The surface that the binder covered on its target, a polymerase beta nucleotidyltransferase domain-containing protein from Fusobacteriaceae, comprised two loops, a short stretch of strand and a helix rich in charged side chains. The binder was a helical minibinder of 91 residues. All structures and binding outcomes here were computed by a model, not measured.

Target sequence: MKFGLKERELDEIKVLYYLFPEIDEIVIFGSRARGDYSRVSDIDIAIKGDVDKIMYKIRDYFEESSIIYTVDVVNYISISNQDFKENIDSEGVIING

Starting binder: SRKERVRAQIGIINAQISILARLADQAKDPTLYDEAIIALKKARRYLQYALSAGSEELVERELAFARKHLAEVQKLLPQVAEQFAREAREQ

Computed backbone of the complex, before any changes:
Amino acid sequence: MKFGLKERELDEIKVLYYLFPEIDEIVIFGSRARGDYSRVSDIDIAIKGDVDKIMYKIRDYFEESSIIYTVDVVNYISISNQDFKENIDSEGVIING
Amino acid sequence: SRKERVRAQIGIINAQISILARLADQAKDPTLYDEAIIALKKARRYLQYALSAGSEELVERELAFARKHLAEVQKLLPQVAEQFAREAREQ
Repeated sequence: MKFGLKERELDEIKVLYYLFPEIDEIVIFGSRARGDYSRVSDIDIAIKGDVDKIMYKIRDYFEESSIIYTVDVVNYISISNQDFKENIDSEGVIING
Repeated sequence: SRKERVRAQIGIINAQISILARLADQAKDPTLYDEAIIALKKARRYLQYALSAGSEELVERELAFARKHLAEVQKLLPQVAEQFAREAREQ
């Protein structure tokens, strides 16, 4: 069970690549990437791409999905805190389509 | 102001999550506690989005999602309270 997620949950995240061609990369970070998640941990996702104008559509996709956890989605290129960006770079795991 | 009310509501949600997490750690079956925590986290996220939204239309949209998840919490909390009382009597 990669990231503490079922295969179908991972597949629901991968569907983003097919719905939004603006997405270059999807990165899971935070506790699920580190392996120290709990039963109620969020799924932390950074999106790389020209996605600023479609972030709300990505959020809506997860709101309507079968994923029960809170999915926290950030636009990677909009991150101003450099330490946060470096943490994603170091601990993040790329999700391939 | 609306932003002040939203920030106060986030504070209340943070306190609720903390209490529920402690109860879940002691519960025989944490499932209902976990469901309530997840719904609270979703409501909090949409309230946070509302604080940073760039237009009134977006603010109202985010608040509507927050209210949806708070309604789920309101449905779950009486069930959580009854389970807590029942398990306490069985101790």

The binder's second helix ran from the target loop spanning Arg39 to Asp42, across the loop and strand spanning Ile68 to Asp72, to the target helix bearing Arg59, Asp60 and Glu63. Its third helix also lay against that target helix. Each variant was built on the best design so far, the current lead, initially the starting binder.

Asp34Pro with Tyr49His was predicted to bind far more loosely than the current lead. Binder Asp34 had formed a salt bridge with target Arg39 and touched target Val40, while binder Tyr49 had rested against target Arg59. The variant could not be placed reliably on the target. Proline removes the charge and tends to disrupt helices, a plausible cause, although the histidine may have contributed.

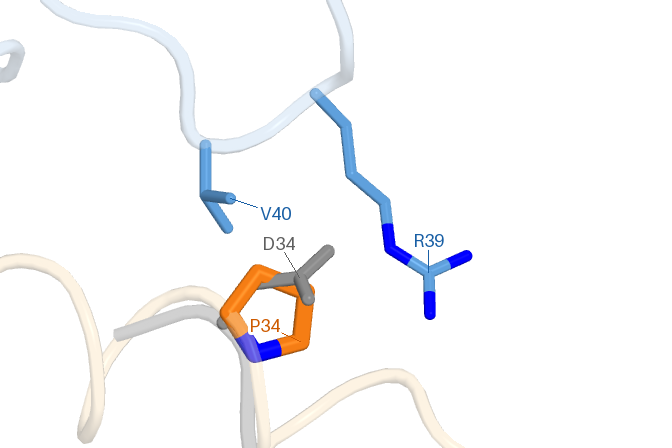
Asp34Pro near target Arg39 and Val40, with the old side chain in gray, the new one in orange and target residues in blue. In every panel, a dashed line is a polar contact in that particular model; the text goes by what most predictions agree on, which may be fewer bonds.

What Lys41Gln produced in the model was essentially unaltered binding. Glutamine kept the lysine's hydrogen bond to the backbone of target Val40 but gave up its salt bridge with target Asp42. That bridge probably added little, as is common for charge pairs exposed to water. Without a gain, the mutation was not kept.

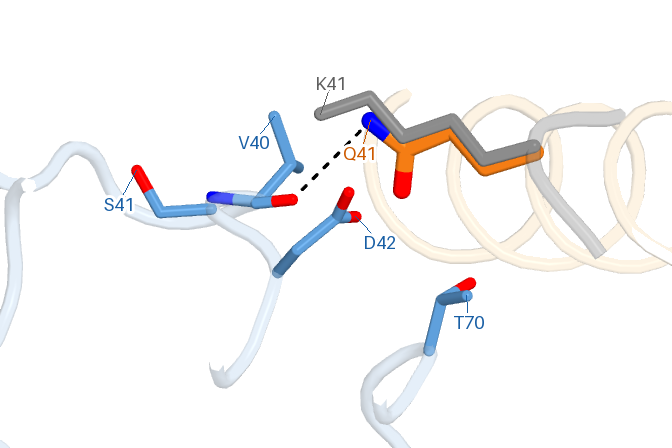
Lys41Gln beside target Val40, Ser41, Asp42 and Thr70.

The Ala15Thr variant looked, by prediction, like neither a better nor a worse binder than the current lead. This position lay in the binder's first helix, where neither side chain made lasting contact with the target. Alanine stayed.

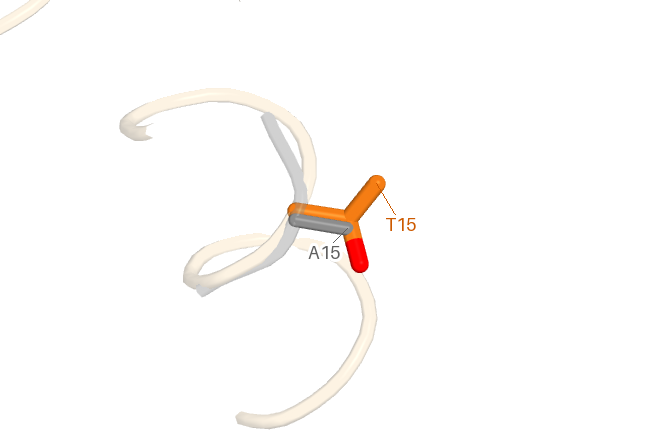
Ala15Thr, with no target residue near enough to be drawn.

Tyr46Leu with Tyr49Ile was computed to bind more loosely than the current lead. Binder Tyr46 had leaned on target Glu63 and hydrogen-bonded to it, whereas leucine, which has no polar group in its side chain, only grazed it. Isoleucine likewise scarcely reached target Arg59. Binder Lys68 lost its salt bridge with target Glu63, and new contacts from binder Lys42 to target Tyr69 and Thr70 apparently did not compensate.

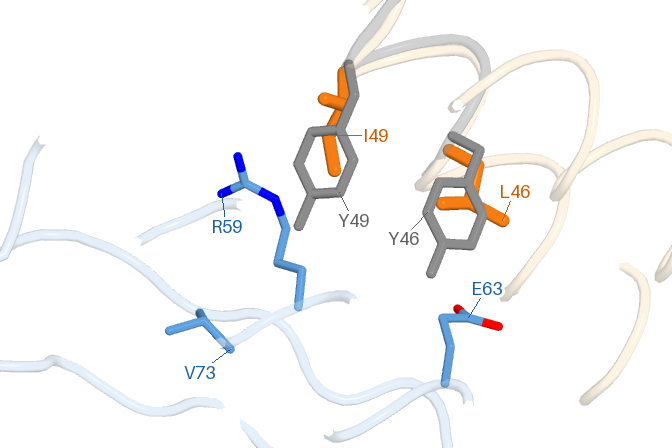
Tyr46Leu and Tyr49Ile with target Arg59, Glu63 and Val73.

Ile38Gln produced far weaker predicted binding. Binder Ile38 had nestled against target Val40 and Tyr69, spanning the two loops, and with glutamine no dependable bound arrangement emerged. This single mutation suggested that the patch needed a hydrophobic partner, since burying an amide costs hydrogen bonds to water that a nonpolar surface cannot replace.

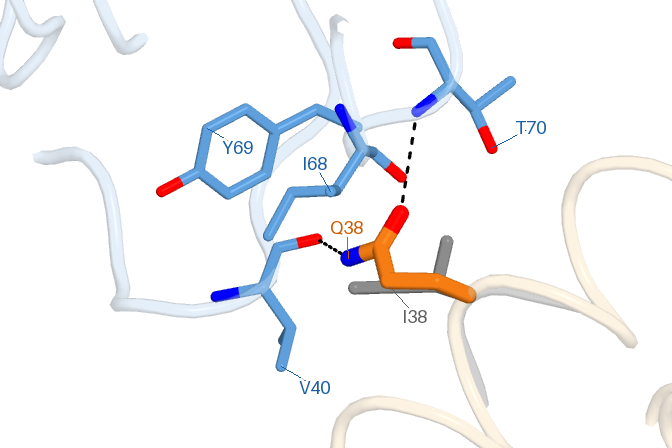
Ile38Gln among target Val40, Ile68, Tyr69 and Thr70.

The variant carrying Pro30Tyr and Lys42Phe looked like a worse binder than the current lead in the model. Tyrosine touched target Arg39, as proline had. Phenylalanine lay against target Ile68, Tyr69 and Thr70 but could not donate the lysine's hydrogen bond to the Ile68 backbone. Binder Arg45 gained packing against target Asp72, while binder Ile38 parted from target Tyr69. The losses pointed toward the phenylalanine, but neither mutation was tested alone.

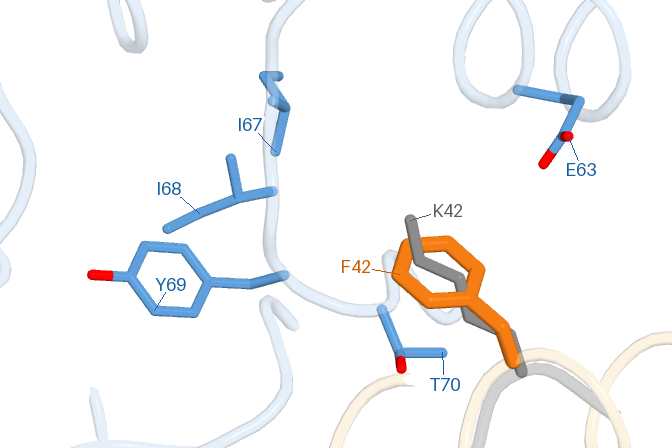
Lys42Phe with target Glu63 and the loop from Ile67 to Thr70.

Asp34Gln was expected to bind far more loosely than the current lead. The model found no trustworthy placement, so the new contacts could not be read. Glutamine is polar but neutral, and longer than aspartate, which suggested that polarity alone could not replace the salt bridge with target Arg39.

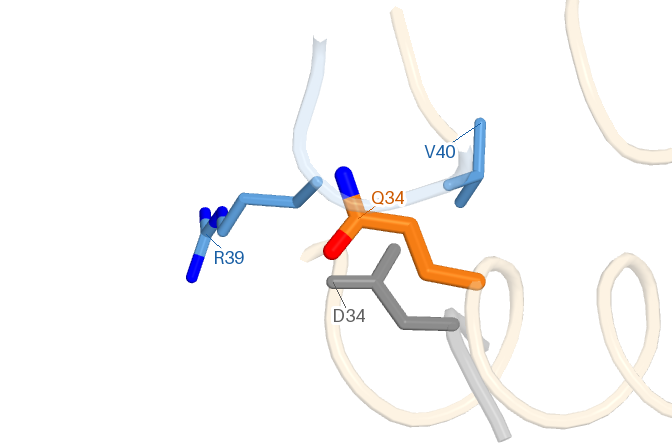
Asp34Gln next to target Arg39 and Val40.

What Asp34Tyr produced was weaker predicted binding. The ring still lay against target Arg39 and Val40, but the salt bridge disappeared, as did the contact of binder Pro30 with target Arg39. Elsewhere, binder Arg45 and Leu58 settled against target Asp72 and Tyr56, respectively. Packing by the ring may have partly offset the missing charge, which would explain a smaller setback than with glutamine.

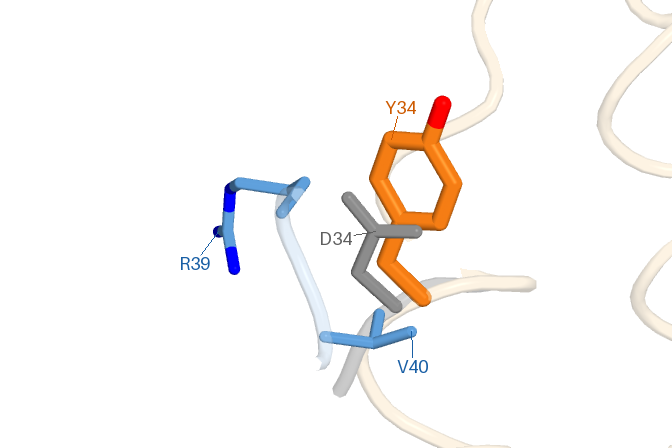
Asp34Tyr next to target Arg39 and Val40.

In the calculations, the Tyr49Asp variant looked no better and no worse than the current lead, and it was set aside. The tyrosine's contact with target Arg59 vanished, and aspartate formed no stable contact despite its complementary charge. The ring seemed dispensable in this design, and aspartate was perhaps too short to reach the arginine.

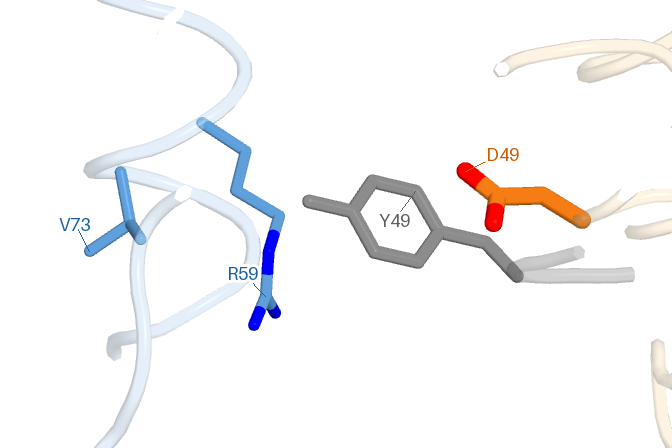
Tyr49Asp with target Arg59 and Val73.

Asp34Thr with Lys42Tyr was predicted to bind far more loosely than the current lead, which was still the starting binder. The mutations removed both the acid that paired with target Arg39 and the amine that bonded to the backbone of target Ile68. No reliable complex was obtained, and their separate effects remained unknown.

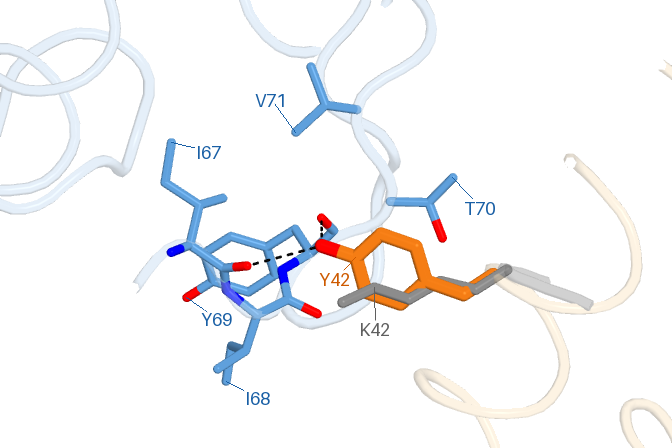
Lys42Tyr beside the target stretch from Ile67 to Val71.

Together, Tyr46Asn and Glu62Arg produced far tighter predicted binding, and this variant became the current lead. Asparagine preserved the hydrogen bond to target Glu63 with a smaller side chain. In the third helix, binder Glu62 had only brushed target Arg59, whereas arginine formed a salt bridge with target Asp60, plausibly a better match for that acidic spot. The backbone of binder Lys42 gained a hydrogen bond to target Thr70, binder Tyr49 gained one to the backbone of target Val73, and binder Arg45 packed against target Asp72. Binder Lys68 lost its bridge to target Glu63. The improvement could be credited only to the pair.

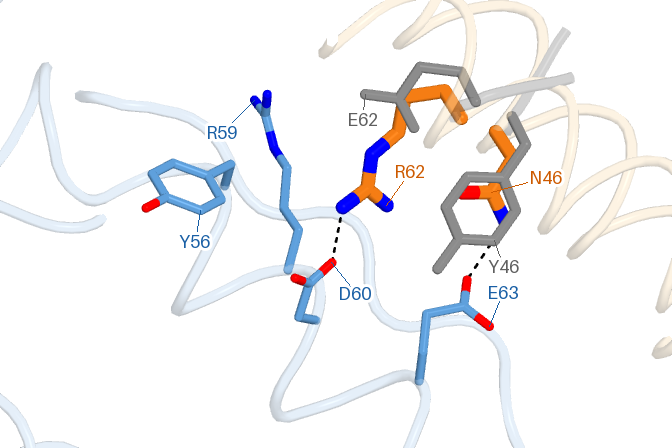
Glu62Arg and Tyr46Asn with target Tyr56, Arg59, Asp60 and Glu63.

The variant adding Arg45Asn and Phe65Tyr looked like a better binder in the model, and both mutations were carried forward. Asparagine gave up the salt bridge with target Asp72, stayed against target Thr70 and hydrogen-bonded to the backbone of target Val71. Tyrosine kept the ring contact with target Glu63, touched target Asp60 and hydrogen-bonded to target Glu64. The backbone of binder Ile38 also bonded to target Thr70. A short amide may have suited the strand, and a hydroxyl the acidic helix, but their contributions were not separated.

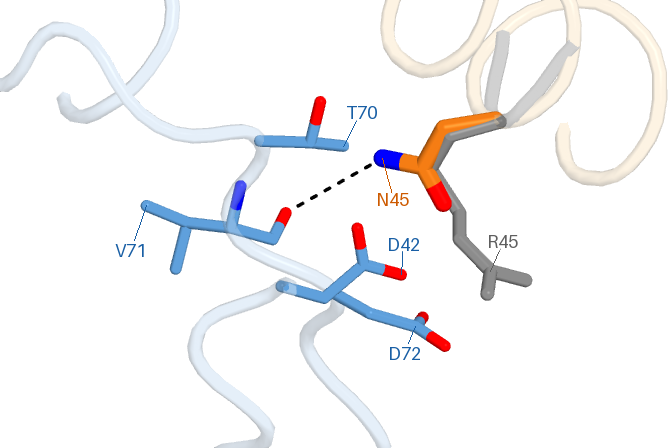
Arg45Asn with target Asp42, Thr70, Val71 and Asp72.

Arg62Tyr with His69Arg was computed to be on par with the current lead and was not adopted. Binder position 62 exchanged its salt bridge with target Asp60 for packing against target Arg59. Where binder His69 had hydrogen-bonded to target Glu63, arginine formed a salt bridge and reached that residue's backbone. Binder Tyr65 switched its hydrogen bond from target Glu64 to Asp60. Gains and losses may have cancelled.

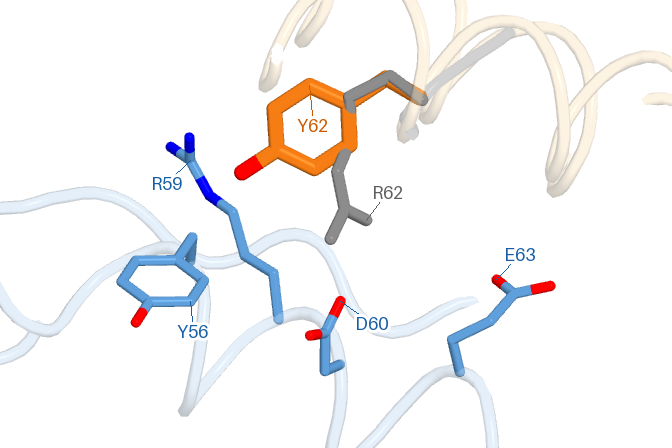
Arg62Tyr with target Tyr56, Arg59, Asp60 and Glu63.

What Asp34Tyr and Lys42His produced was weaker modelled binding. Histidine retained the lysine's contacts and added a hydrogen bond to target Thr70, but tyrosine again sacrificed the salt bridge with target Arg39. Binder Pro30 also left that arginine, binder Ile38 lost its backbone bond to target Thr70, and binder Lys41 lost its bridge to target Asp42. Since Asp34Tyr alone had been unfavorable earlier, it could have accounted for this result.

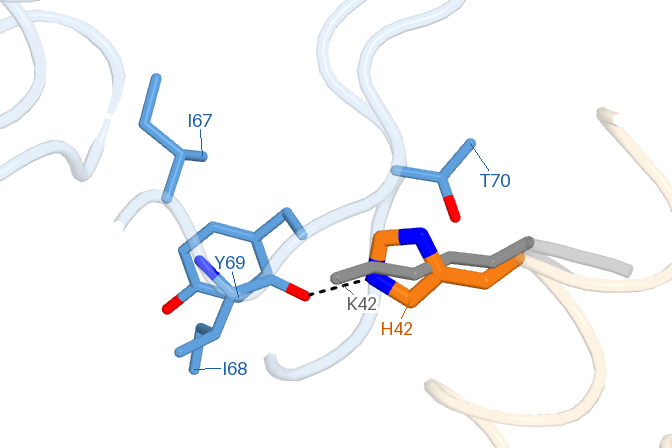
Lys42His beside target Ile67, Ile68, Tyr69 and Thr70.

The variant with Ile38Gly and Tyr65Asn looked, by prediction, like a far worse binder than the current lead. Glycine abandoned target Val40 and Tyr69 and hardly met Thr70, while asparagine kept only the contact with target Glu63. Binder Ile37 and Asn45 lost their respective contacts with target Val40 and Val71, and binder Lys42 shifted its hydrogen bond from target Ile68 to Ile67, although binder Lys68 regained its bridge to target Glu63. Lost hydrophobic packing fitted the earlier Ile38Gln result, but glycine's flexibility and the missing tyrosine could also have mattered.

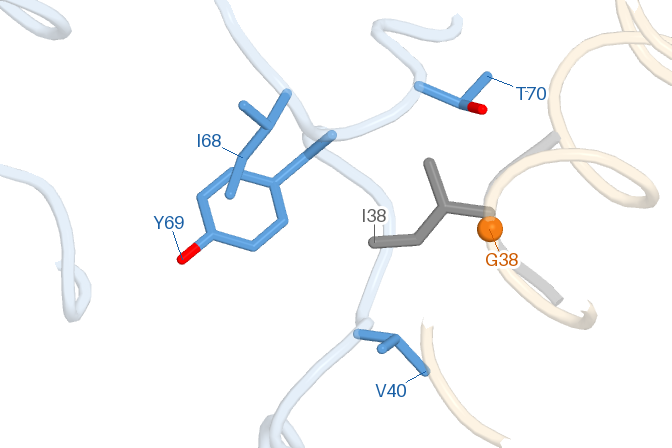
Ile38Gly among target Val40, Ile68, Tyr69 and Thr70.

Ser52Glu was predicted to bind more tightly than the current lead and was kept. The serine, in the binder's second helix, had made no persistent contact with the target. Glutamate, longer and negatively charged, formed a salt bridge with target Arg59. With no accompanying mutation, this pairing was the likeliest source of the gain.

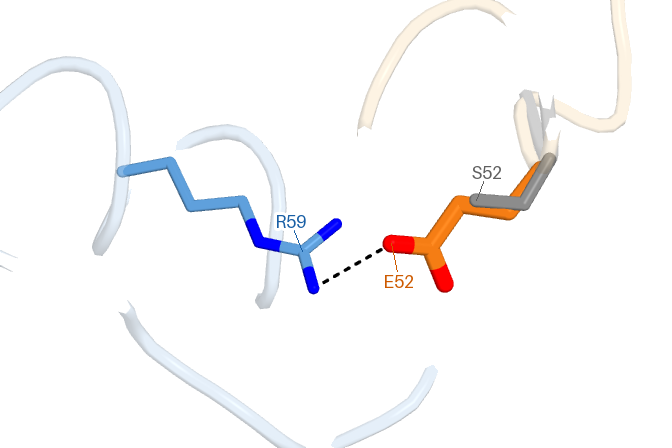
Ser52Glu with target Arg59.

That variant was the best design overall, combining Arg45Asn, Tyr46Asn, Ser52Glu, Glu62Arg and Phe65Tyr. Its interface was modelled with confidence, and its predicted binding was far better than that of the starting binder.

Final binder: SRKERVRAQIGIINAQISILARLADQAKDPTLYDEAIIALKKARNNLQYALEAGSEELVERRLAYARKHLAEVQKLLPQVAEQFAREAREQ

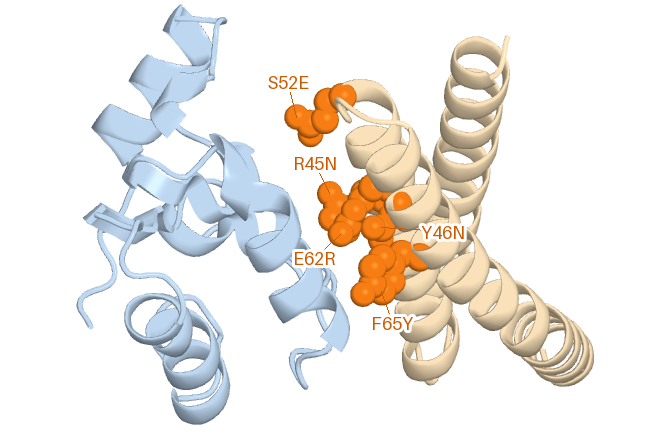
The whole final complex, with the target in pale blue, the binder in pale orange and side chains that differ from the start as orange spheres.

Against the target's loops, the predictions favored an acid at binder position 34 for target Arg39, a hydrophobic side chain at 38 for target Val40 and Tyr69, and a hydrogen-bond donor at 42 for the backbone of target Ile68. Against the target's helix, they favored glutamate at binder position 52 to reach target Arg59. They also favored, on evidence from paired mutations only, binder Asn46 and Arg62 facing target Glu63 and Asp60, and binder Asn45 and Tyr65 facing the target's Val71 backbone and Glu64. The binder changes to avoid were removing the charge at 34 and placing a polar residue at 38. Less certainly, the predictions also argued against glycine at 38, phenylalanine or tyrosine at 42, and aliphatic side chains at 46 and 49 together.